Student: What is the target?

Tutor: It is a WSC-domain-containing protein from Lentinus tigrinus, possibly just one domain of it.

Student: And the site?

Tutor: Mostly loops, including target V45, D46, L68 to L70 and I84 to P92, alongside strand residues W32, Y33 and W71.

Student: The target sequence is: MRFTPLTLIALALPVYVYSFDPPTLPFGWTTWYACVVDNPSRVIVDDVITQSSNNTPAACIEHCDAQLYLWAGVEYSNECHCGIGLQPLGPPPQAPVSECDLPCSGDPNLACGGSWRIQIYLCTGLPRCGA

The starting binder, a nanobody, is: QVQLQESGGGLVQAGGSLRLSCAASGTISSLNTAGWYRQAPGKEREFVATIYARDRTHYADSVKGRFTISRDNAKNTVYLQMNSLKPEDTAVYYCAVLKDLITWDYYWGQGTQVTVSS

In silico complex, binder last:
């Protein structure tokens, strides 16, 4: 007697998780870390946090850039983080992109981090971001 | 390859001043992050000061108001001005320069001894 294993992948689910759209970033800015673990000491140095009901990666970056910060991050849906650098001596602990799963307060199609999960952006485009 | 050469350490009385220098022997195109760290005997290495892009600075609480980090990009040199020195500042001081933001490798100096006598 031969047993044939059922290889059916159970779920062509009619229910699937919405994936977030990739954000459009202001000129010269790049996604530096897709999702990292934040902590009360903050990954971003001299972290200035602004809560906004219109938070998106682009809006947060514009806010930080206008204040001459080169680092920006979005966290917990409505938090915009601006700062002067990252904590030294190593890259921040990476997190799976799936943990940056809170929709932006300003656009539910975009991801704005999670609980203690921050998406980090850096100004890299010369000459704008040069010293 | 970039090599770091530290100078300015030594023996000083409490309340005195020292200026540490860290000269790089090659071009440091990412002058975005450089810093000073220290290690006292039997203790872990601790953060002292960092200078970031556009000369933005960050200090450990124990040195704020007494120490000033700066740099001269034309000379590829990072400085630490240490004022109002205390015996607790006695340590080996290390310069560190971030190689790049991709690998997060640092160039390290060999360290310079700072000894503050009471």
């Amino acid at each position: 007697m031969r047993f044939t294993p059922l290889t059916l992948i159970a779920l062509a689910l009619p229910v699937y998780v919405y994936s977030f759209d990739p954000p459009t970033l202001p000129f010269g800015w790049t996604t530096w870390y897709a999702c990292v673990v934040d902590n009360p000491s903050r990954v971003i140095v001299d972290d200035v946090i602004t809560q906004s009901s219109n938070n998106t990666p682009a809006a947060c970056i514009e806010h930080c850039d206008a204040q001459l910060y080169l680092w920006a991050g979005v966290e917990y849906s409505n938090e915009c983080h601006c700062g002067i650098g990252l904590q030294p001596l190593g890259p921040p602990p990476q997190a799976p992109v799936s943990e940056c799963d809170l929709p932006c307060s300003g656009d539910p199609n975009l991801a704005c981090g999670g609980s203690w999960r921050i998406q980090i952006y850096l100004c890299t485009g010369l000459p704008r971001c040069g010293a | 390859q970039v090599q770091l050469q530290e100078s300015g350490g030594g023996l000083v009385q409490a309340g005195g001043s020292l200026r540490l220098s860290c000269a790089a022997s090659g071009t440091i195109s990412s002058l975005n992050t450089a810093g000073w760290y220290r290690q006292a005997p039997g203790k872990e290495r601790e953060f002292v000061a960092t200078i970031y892009a556009r000369d933005r600075t960050h200090y450990a609480d124990s040195v704020k108001g007494r120490f000033t980090i700066s740099r001269d990009n034309a000379k590829n040199t990072v400085y630490l001005q240490m004022n109002s020195l205390k015996p607790e500042d006695t340590a080996v001081y290390y310069c560190a320069v971030l190689k790049d933001l991709i690998t997060w490798d640092y160039y390290w100096g060999q360290g310079t001894q700072v000894t503050v006598s009471s």

How should I read the results?

Tutor: Both the structures and the binding verdicts drawn from their interfaces are computed, not measured. Numbering runs sequentially along each chain, without an antibody scheme. Every swap is in the binder, and each candidate is compared with the template, the best design so far.

Student: What do R56F in CDR2 and L101P in CDR3 do?

Tutor: This candidate is predicted to bind far worse, with no reliable pose. In the template, R56 hydrogen-bonds to the target's L68 backbone and lies against its I84, while L101 rests on target W32 and W71. Phenylalanine cannot make that bond and proline constrains the loop, so either could be responsible.

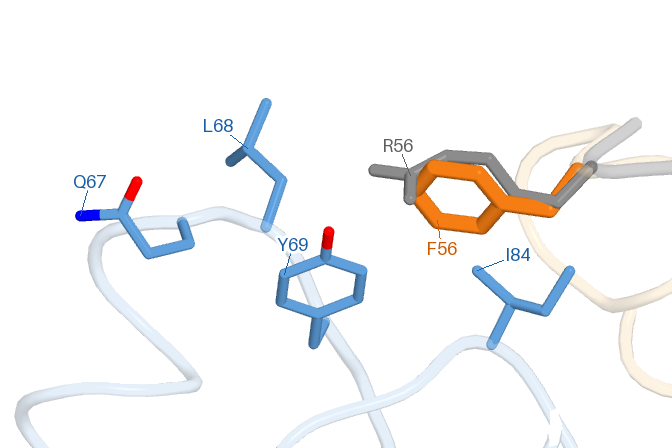
R56F is shown near target Q67, L68, Y69 and I84, with the old side chain gray, the new one orange and target residues blue. Only one of the repeated predictions is pictured each time, with dashes for its possible hydrogen bonds; the text goes by what most predictions agree on, which may be fewer bonds.

Student: What about L31M in CDR1 with Y52F in CDR2?

Tutor: The modelled interaction gets stronger, and this becomes the template. L31 has no steady contact, whereas flexible M31 reaches target C129 and G130. F52 keeps the ring against target V45, I84 and G85 but loses the hydrogen bond to the L86 backbone. The added contact may outweigh that loss, though the swaps are not separated.

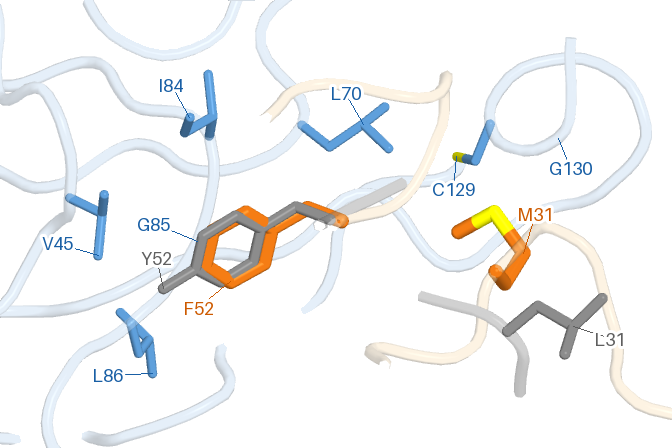
Y52F and L31M are shown with target V45, I84, G85, L86, C129 and G130.

Student: And I102F with Y106H, both in CDR3?

Tutor: That is a predicted gain, and both carry forward. I102 only grazes target W32, while the larger F102 settles against it. H106 stays on target L89, but its hydrogen bond goes to the P88 backbone instead of L89's. Either change could help.

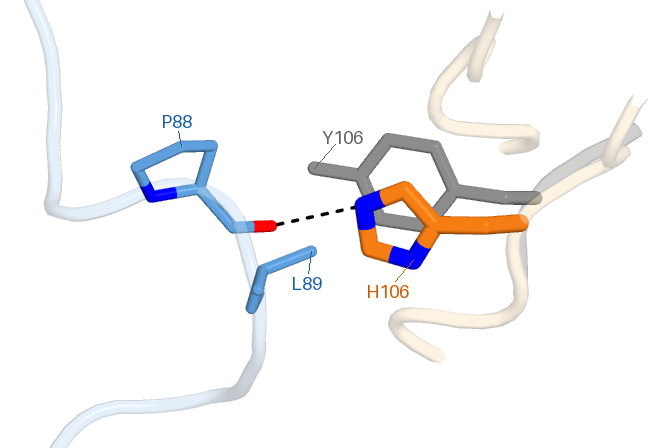
Y106H is shown beside target P88 and L89.

Student: How do R54N in CDR2 and F102Y fare?

Tutor: Predicted affinity is much lower, and the binder's placement becomes uncertain. R54 hydrogen-bonds to the backbones of target L68 and R128 and touches L70 and A131. Asparagine may be too short for this, although the hydroxyl added near target W32 could also matter.

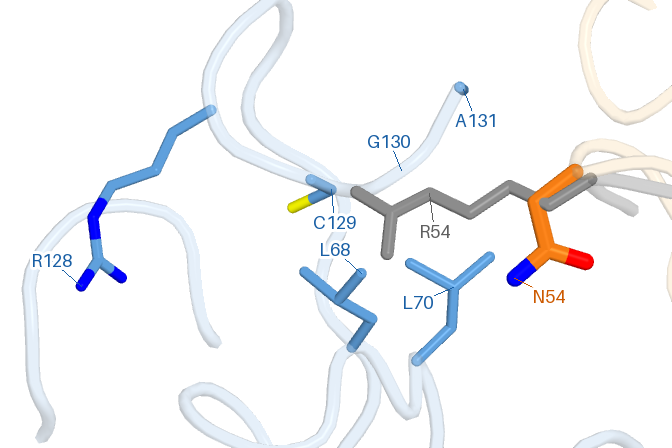
R54N is shown with target L68, L70, R128 and A131.

Student: What if CDR2 takes F52I, R56M and H58K?

Tutor: They are predicted to impair binding severely, leaving no dependable pose. Binder H58 normally sits on target V45 and hydrogen-bonds to D46. Lysine could suit that acid, but it lacks the ring. Position 52 loses its ring too, and methionine cannot replace R56's hydrogen bond.

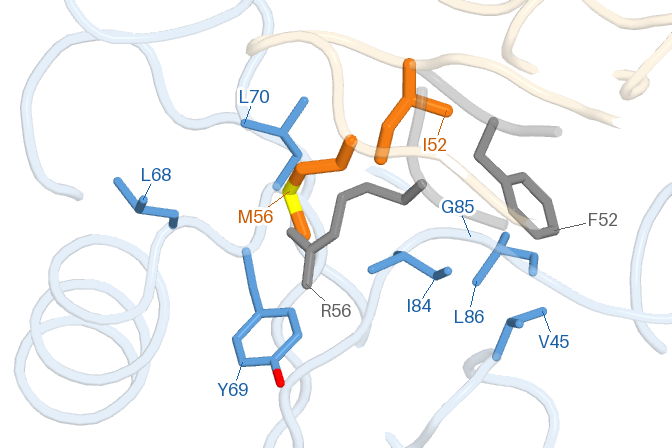
R56M and F52I are shown with target V45, L68, I84 and G85.

Student: What comes of F52G with R54N?

Tutor: A large predicted loss, without a trustworthy pose. Glycine removes the whole side chain covering target V45, I84 and G85, plausibly leaving a gap, while asparagine shortens the reach at binder position 54.

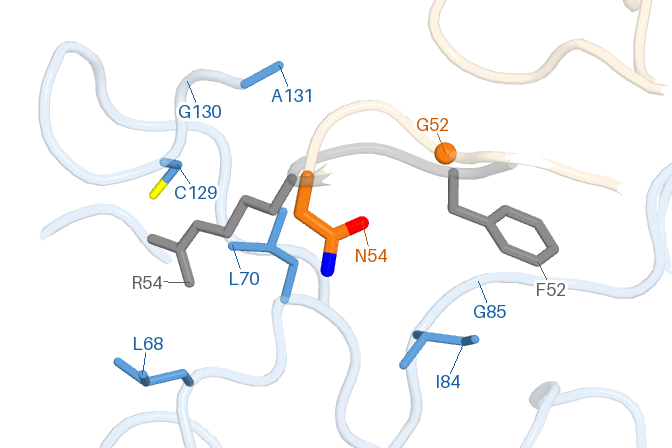
R54N and F52G, laid onto the template's pose, are shown with target L68, L70, I84 and G85.

Student: And T33L in CDR1 with F52V and L101F?

Tutor: The modelled interaction gets much weaker, and no convincing arrangement emerges. Binder T33 only brushes target P88, so leucine adds bulk of uncertain use. Valine probably covers less than F52, and F101 may crowd target W32 and W71.

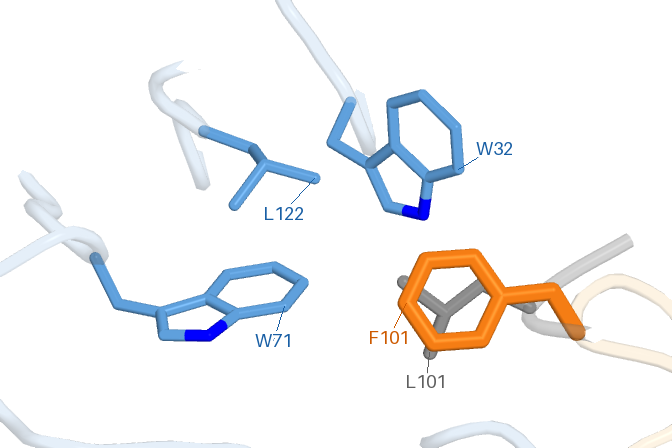
L101F, laid onto the template's pose, is shown with target W32, W71 and L122.

Student: How about R54Y and H58K?

Tutor: Binding is predicted to be far worse, and the pose is unresolved. A rigid tyrosine may fit poorly where flexible R54 runs past target L70. Lysine also disturbs the position facing target V45 and D46, so the blame cannot be assigned.

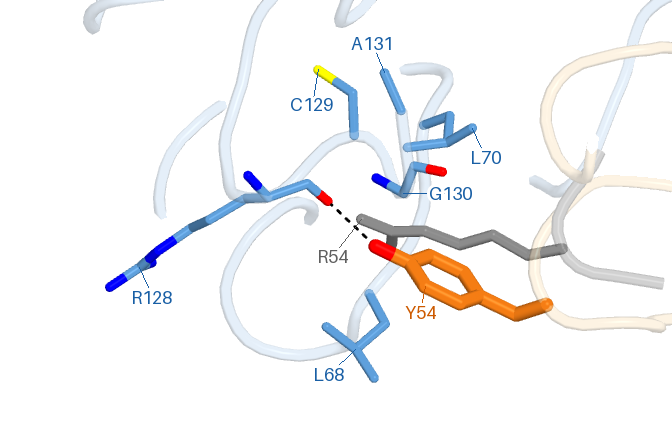
R54Y is shown with target L68, L70, R128 and A131.

Student: What happens with W104F and H106Y in CDR3?

Tutor: Predicted affinity is much lower, though there is a pose to inspect. F104 retains contact with target L86, P88, G90 and P91 but, lacking tryptophan's NH, loses the hydrogen bond to Y33. The binder's F102 backbone bonds to that tyrosine instead. Y106 touches target P88 without a hydrogen bond, and both it and framework W108 lose contact with target L89. The new bond apparently cannot compensate.

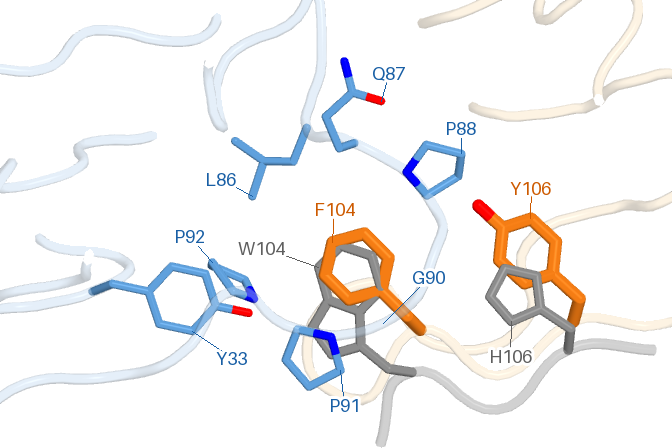
W104F and H106Y are shown with target Y33, L86, P88, G90 and P91.

Student: What about F52Y, R54Q and F102I?

Tutor: Together they are predicted to improve binding, giving a new template. Y52 regains its hydrogen bond to the target's L86 backbone. Q54 keeps only the contact with target L70, and I102 again just skims W32. So arginine's bonds at position 54 and the ring at 102 are dispensable here. The restored bond may help, but the contacts do not fully explain the gain.

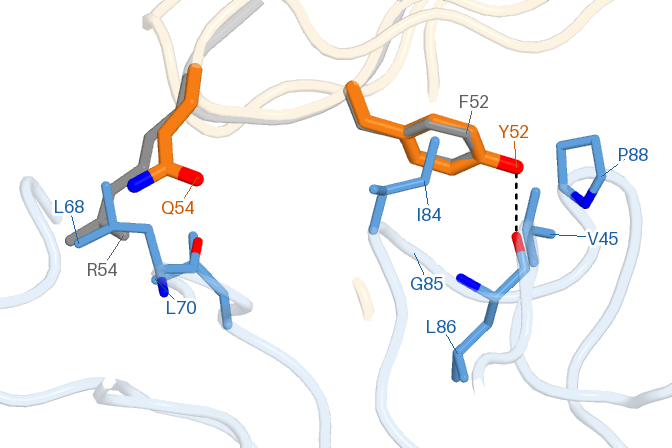
F52Y and R54Q are shown with target V45, L70, I84, G85 and L86.

Student: How does CDR2 respond to T50F and Y52W?

Tutor: With a large predicted loss and no settled pose. Binder T50 lies at the edge of target P88, and Y52 already covers V45, I84 and G85. Two enlarged side chains may overfill this area, and tryptophan lacks the hydroxyl.

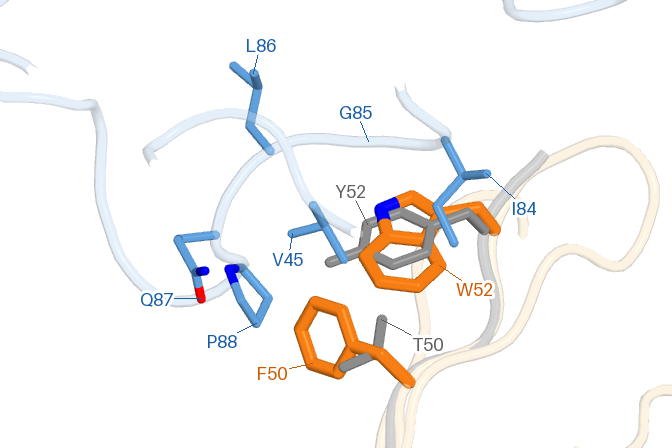
Y52W and T50F, laid onto the template's pose, are shown with target V45, I84, G85, L86 and P88.

Student: And T50I, Q54N and T57I in that region?

Tutor: This candidate is predicted to bind much worse and cannot be placed confidently. Both threonines make only glancing contacts, T57 with target D46 and I84, so the contacts say little about them. Shortening Q54 may pull it away from target L70.

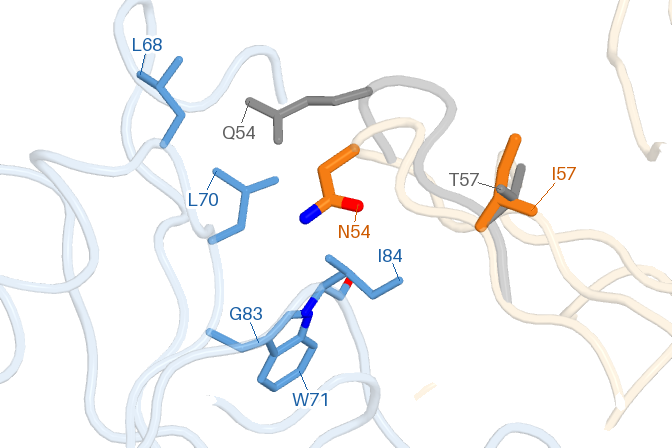
Q54N and T57I, laid onto the template's pose, are shown with target L68, L70 and I84.

Student: What do R56D and H106F give?

Tutor: A far weaker modelled interaction, with the pose in doubt. Aspartate is short and negative, a poor substitute for arginine donating to the target's L68 backbone. Phenylalanine cannot reproduce H106's hydrogen bond to target P88.

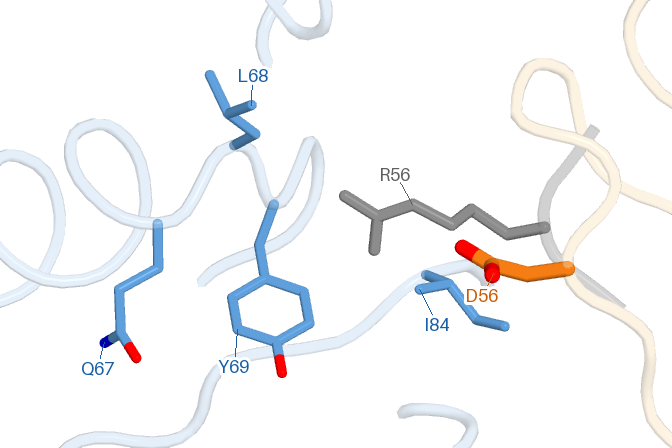
R56D is shown near target Q67, L68, Y69 and I84.

Student: What about R56I with H58L?

Tutor: They are predicted to impair binding greatly, and no firm pose results. Greasy side chains might suit target I84 and V45, but neither can hydrogen-bond to L68 or D46. This patch seems to need polar groups too.

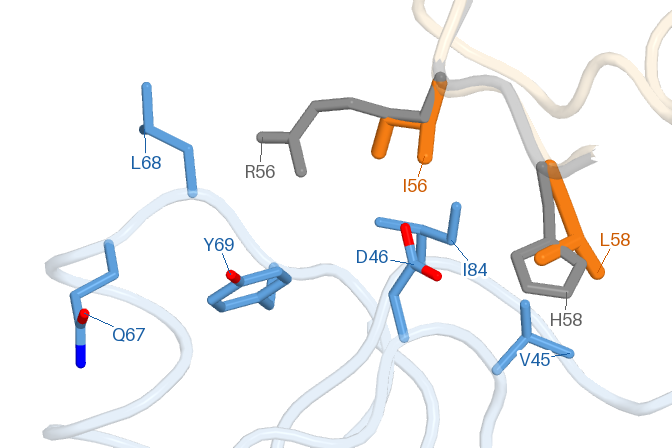
R56I and H58L, laid onto the template's pose, are shown with target V45, D46, L68 and I84.

Student: And Y52R, L101D and I102N?

Tutor: Predicted affinity is far lower, with no credible pose. Charges replace the side chains resting on target V45, I84, W32 and W71, and burying charge against such nonpolar surfaces is usually costly. I102 has little contact to lose.

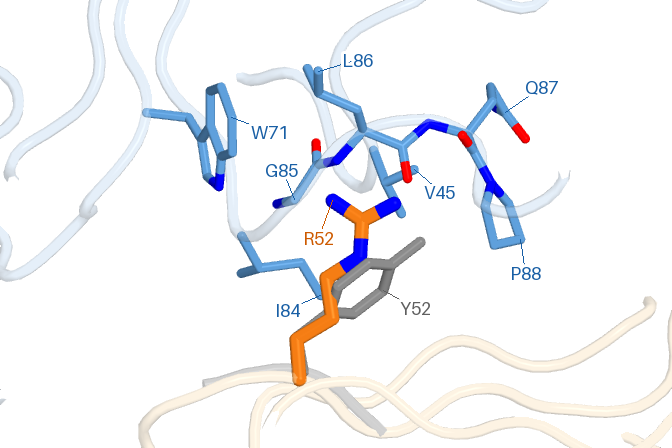
Y52R, laid onto the template's pose, is shown with target V45, I84, G85 and L86.

Student: How do R56M and H106Y turn out?

Tutor: As a steep predicted loss, with placement again unreliable. Y106 appears in earlier designs that hold a pose, so suspicion leans toward methionine, which has length but no donor for the target's L68 backbone.

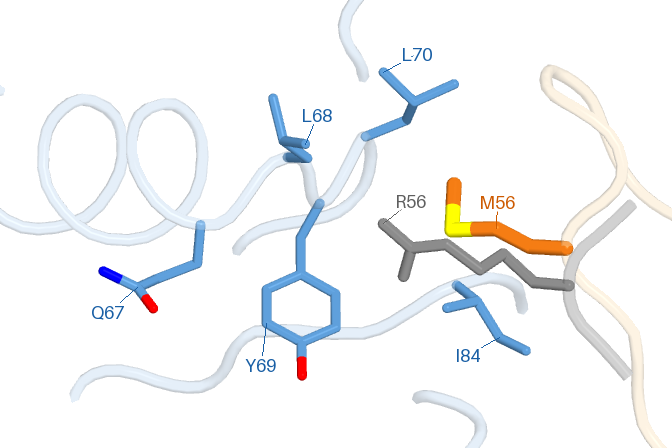
R56M is shown with target Q67, L68, Y69, L70 and I84.

Student: What about S30G in CDR1 with R56V?

Tutor: The modelled interaction weakens sharply, and the pose is undetermined. Binder S30 hardly meets target G130, whereas R56 engages both L68 and I84. Valine is the likelier cause, though glycine could loosen CDR1.

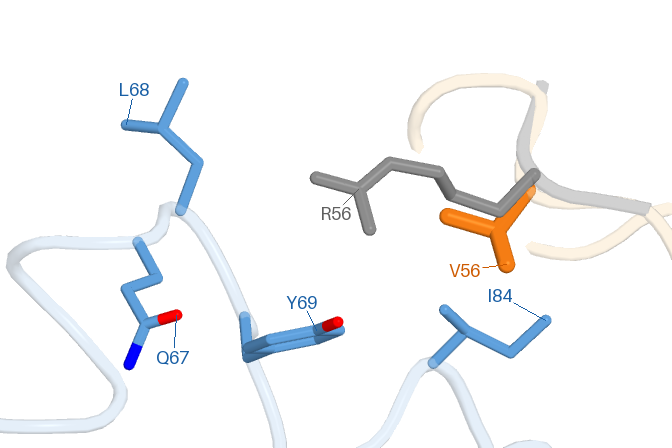
R56V, laid onto the template's pose, is shown near target Q67, L68, Y69 and I84.

Student: And Q54E, H58K and W104F?

Tutor: The candidate is predicted to bind far worse, with no clear docking arrangement. Glutamate puts a charge by target L70, lysine removes the ring on V45, and phenylalanine cannot bond to Y33. Each could contribute.

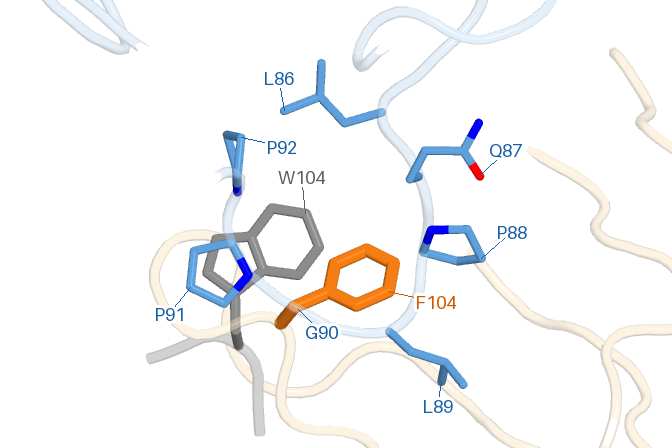
W104F, laid onto the template's pose, is shown with target L86, P88, G90 and P91.

Student: Which design is best overall?

Tutor: The template carrying L31M, R54Q and Y106H relative to the start. It is predicted to bind far better, with a confidently modelled interface, although M31 is not among its main contacts.

Its sequence is: QVQLQESGGGLVQAGGSLRLSCAASGTISSMNTAGWYRQAPGKEREFVATIYAQDRTHYADSVKGRFTISRDNAKNTVYLQMNSLKPEDTAVYYCAVLKDLITWDHYWGQGTQVTVSS

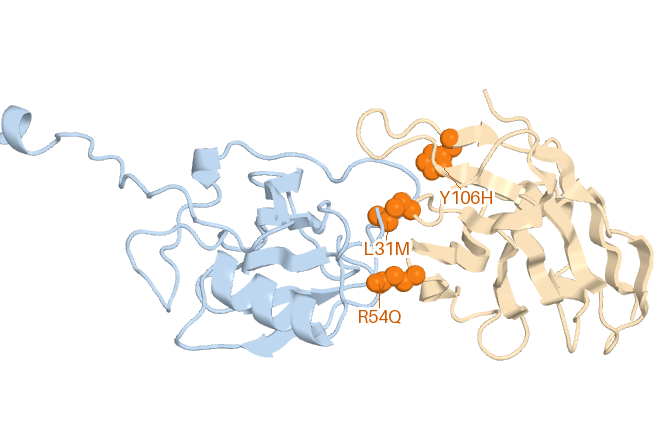
The final complex shows the target pale blue, the binder pale orange and side chains differing from the start as orange spheres.

Student: So what does this target want?

Tutor: The predictions favor nonpolar contact paired with well-placed hydrogen bonds. In CDR2, that means tyrosine or phenylalanine at 52 over target V45, I84 and G85, glutamine or arginine at 54 by L70, R56 reaching the L68 backbone, and H58 meeting V45 and D46. In CDR3, they favor L101 on target W32 and W71, W104 lying along the L86 to P91 loop while bonding to Y33, and H106 bonding to the P88 backbone. Binder H106 and framework Y37 and W108 all rest on target L89.

They disfavor replacing R56, H58, L101 or W104, putting asparagine at 54, adding bulk at 50, and making 52 smaller than phenylalanine, larger than tyrosine or charged. Because every candidate combines swaps, these preferences remain inferences.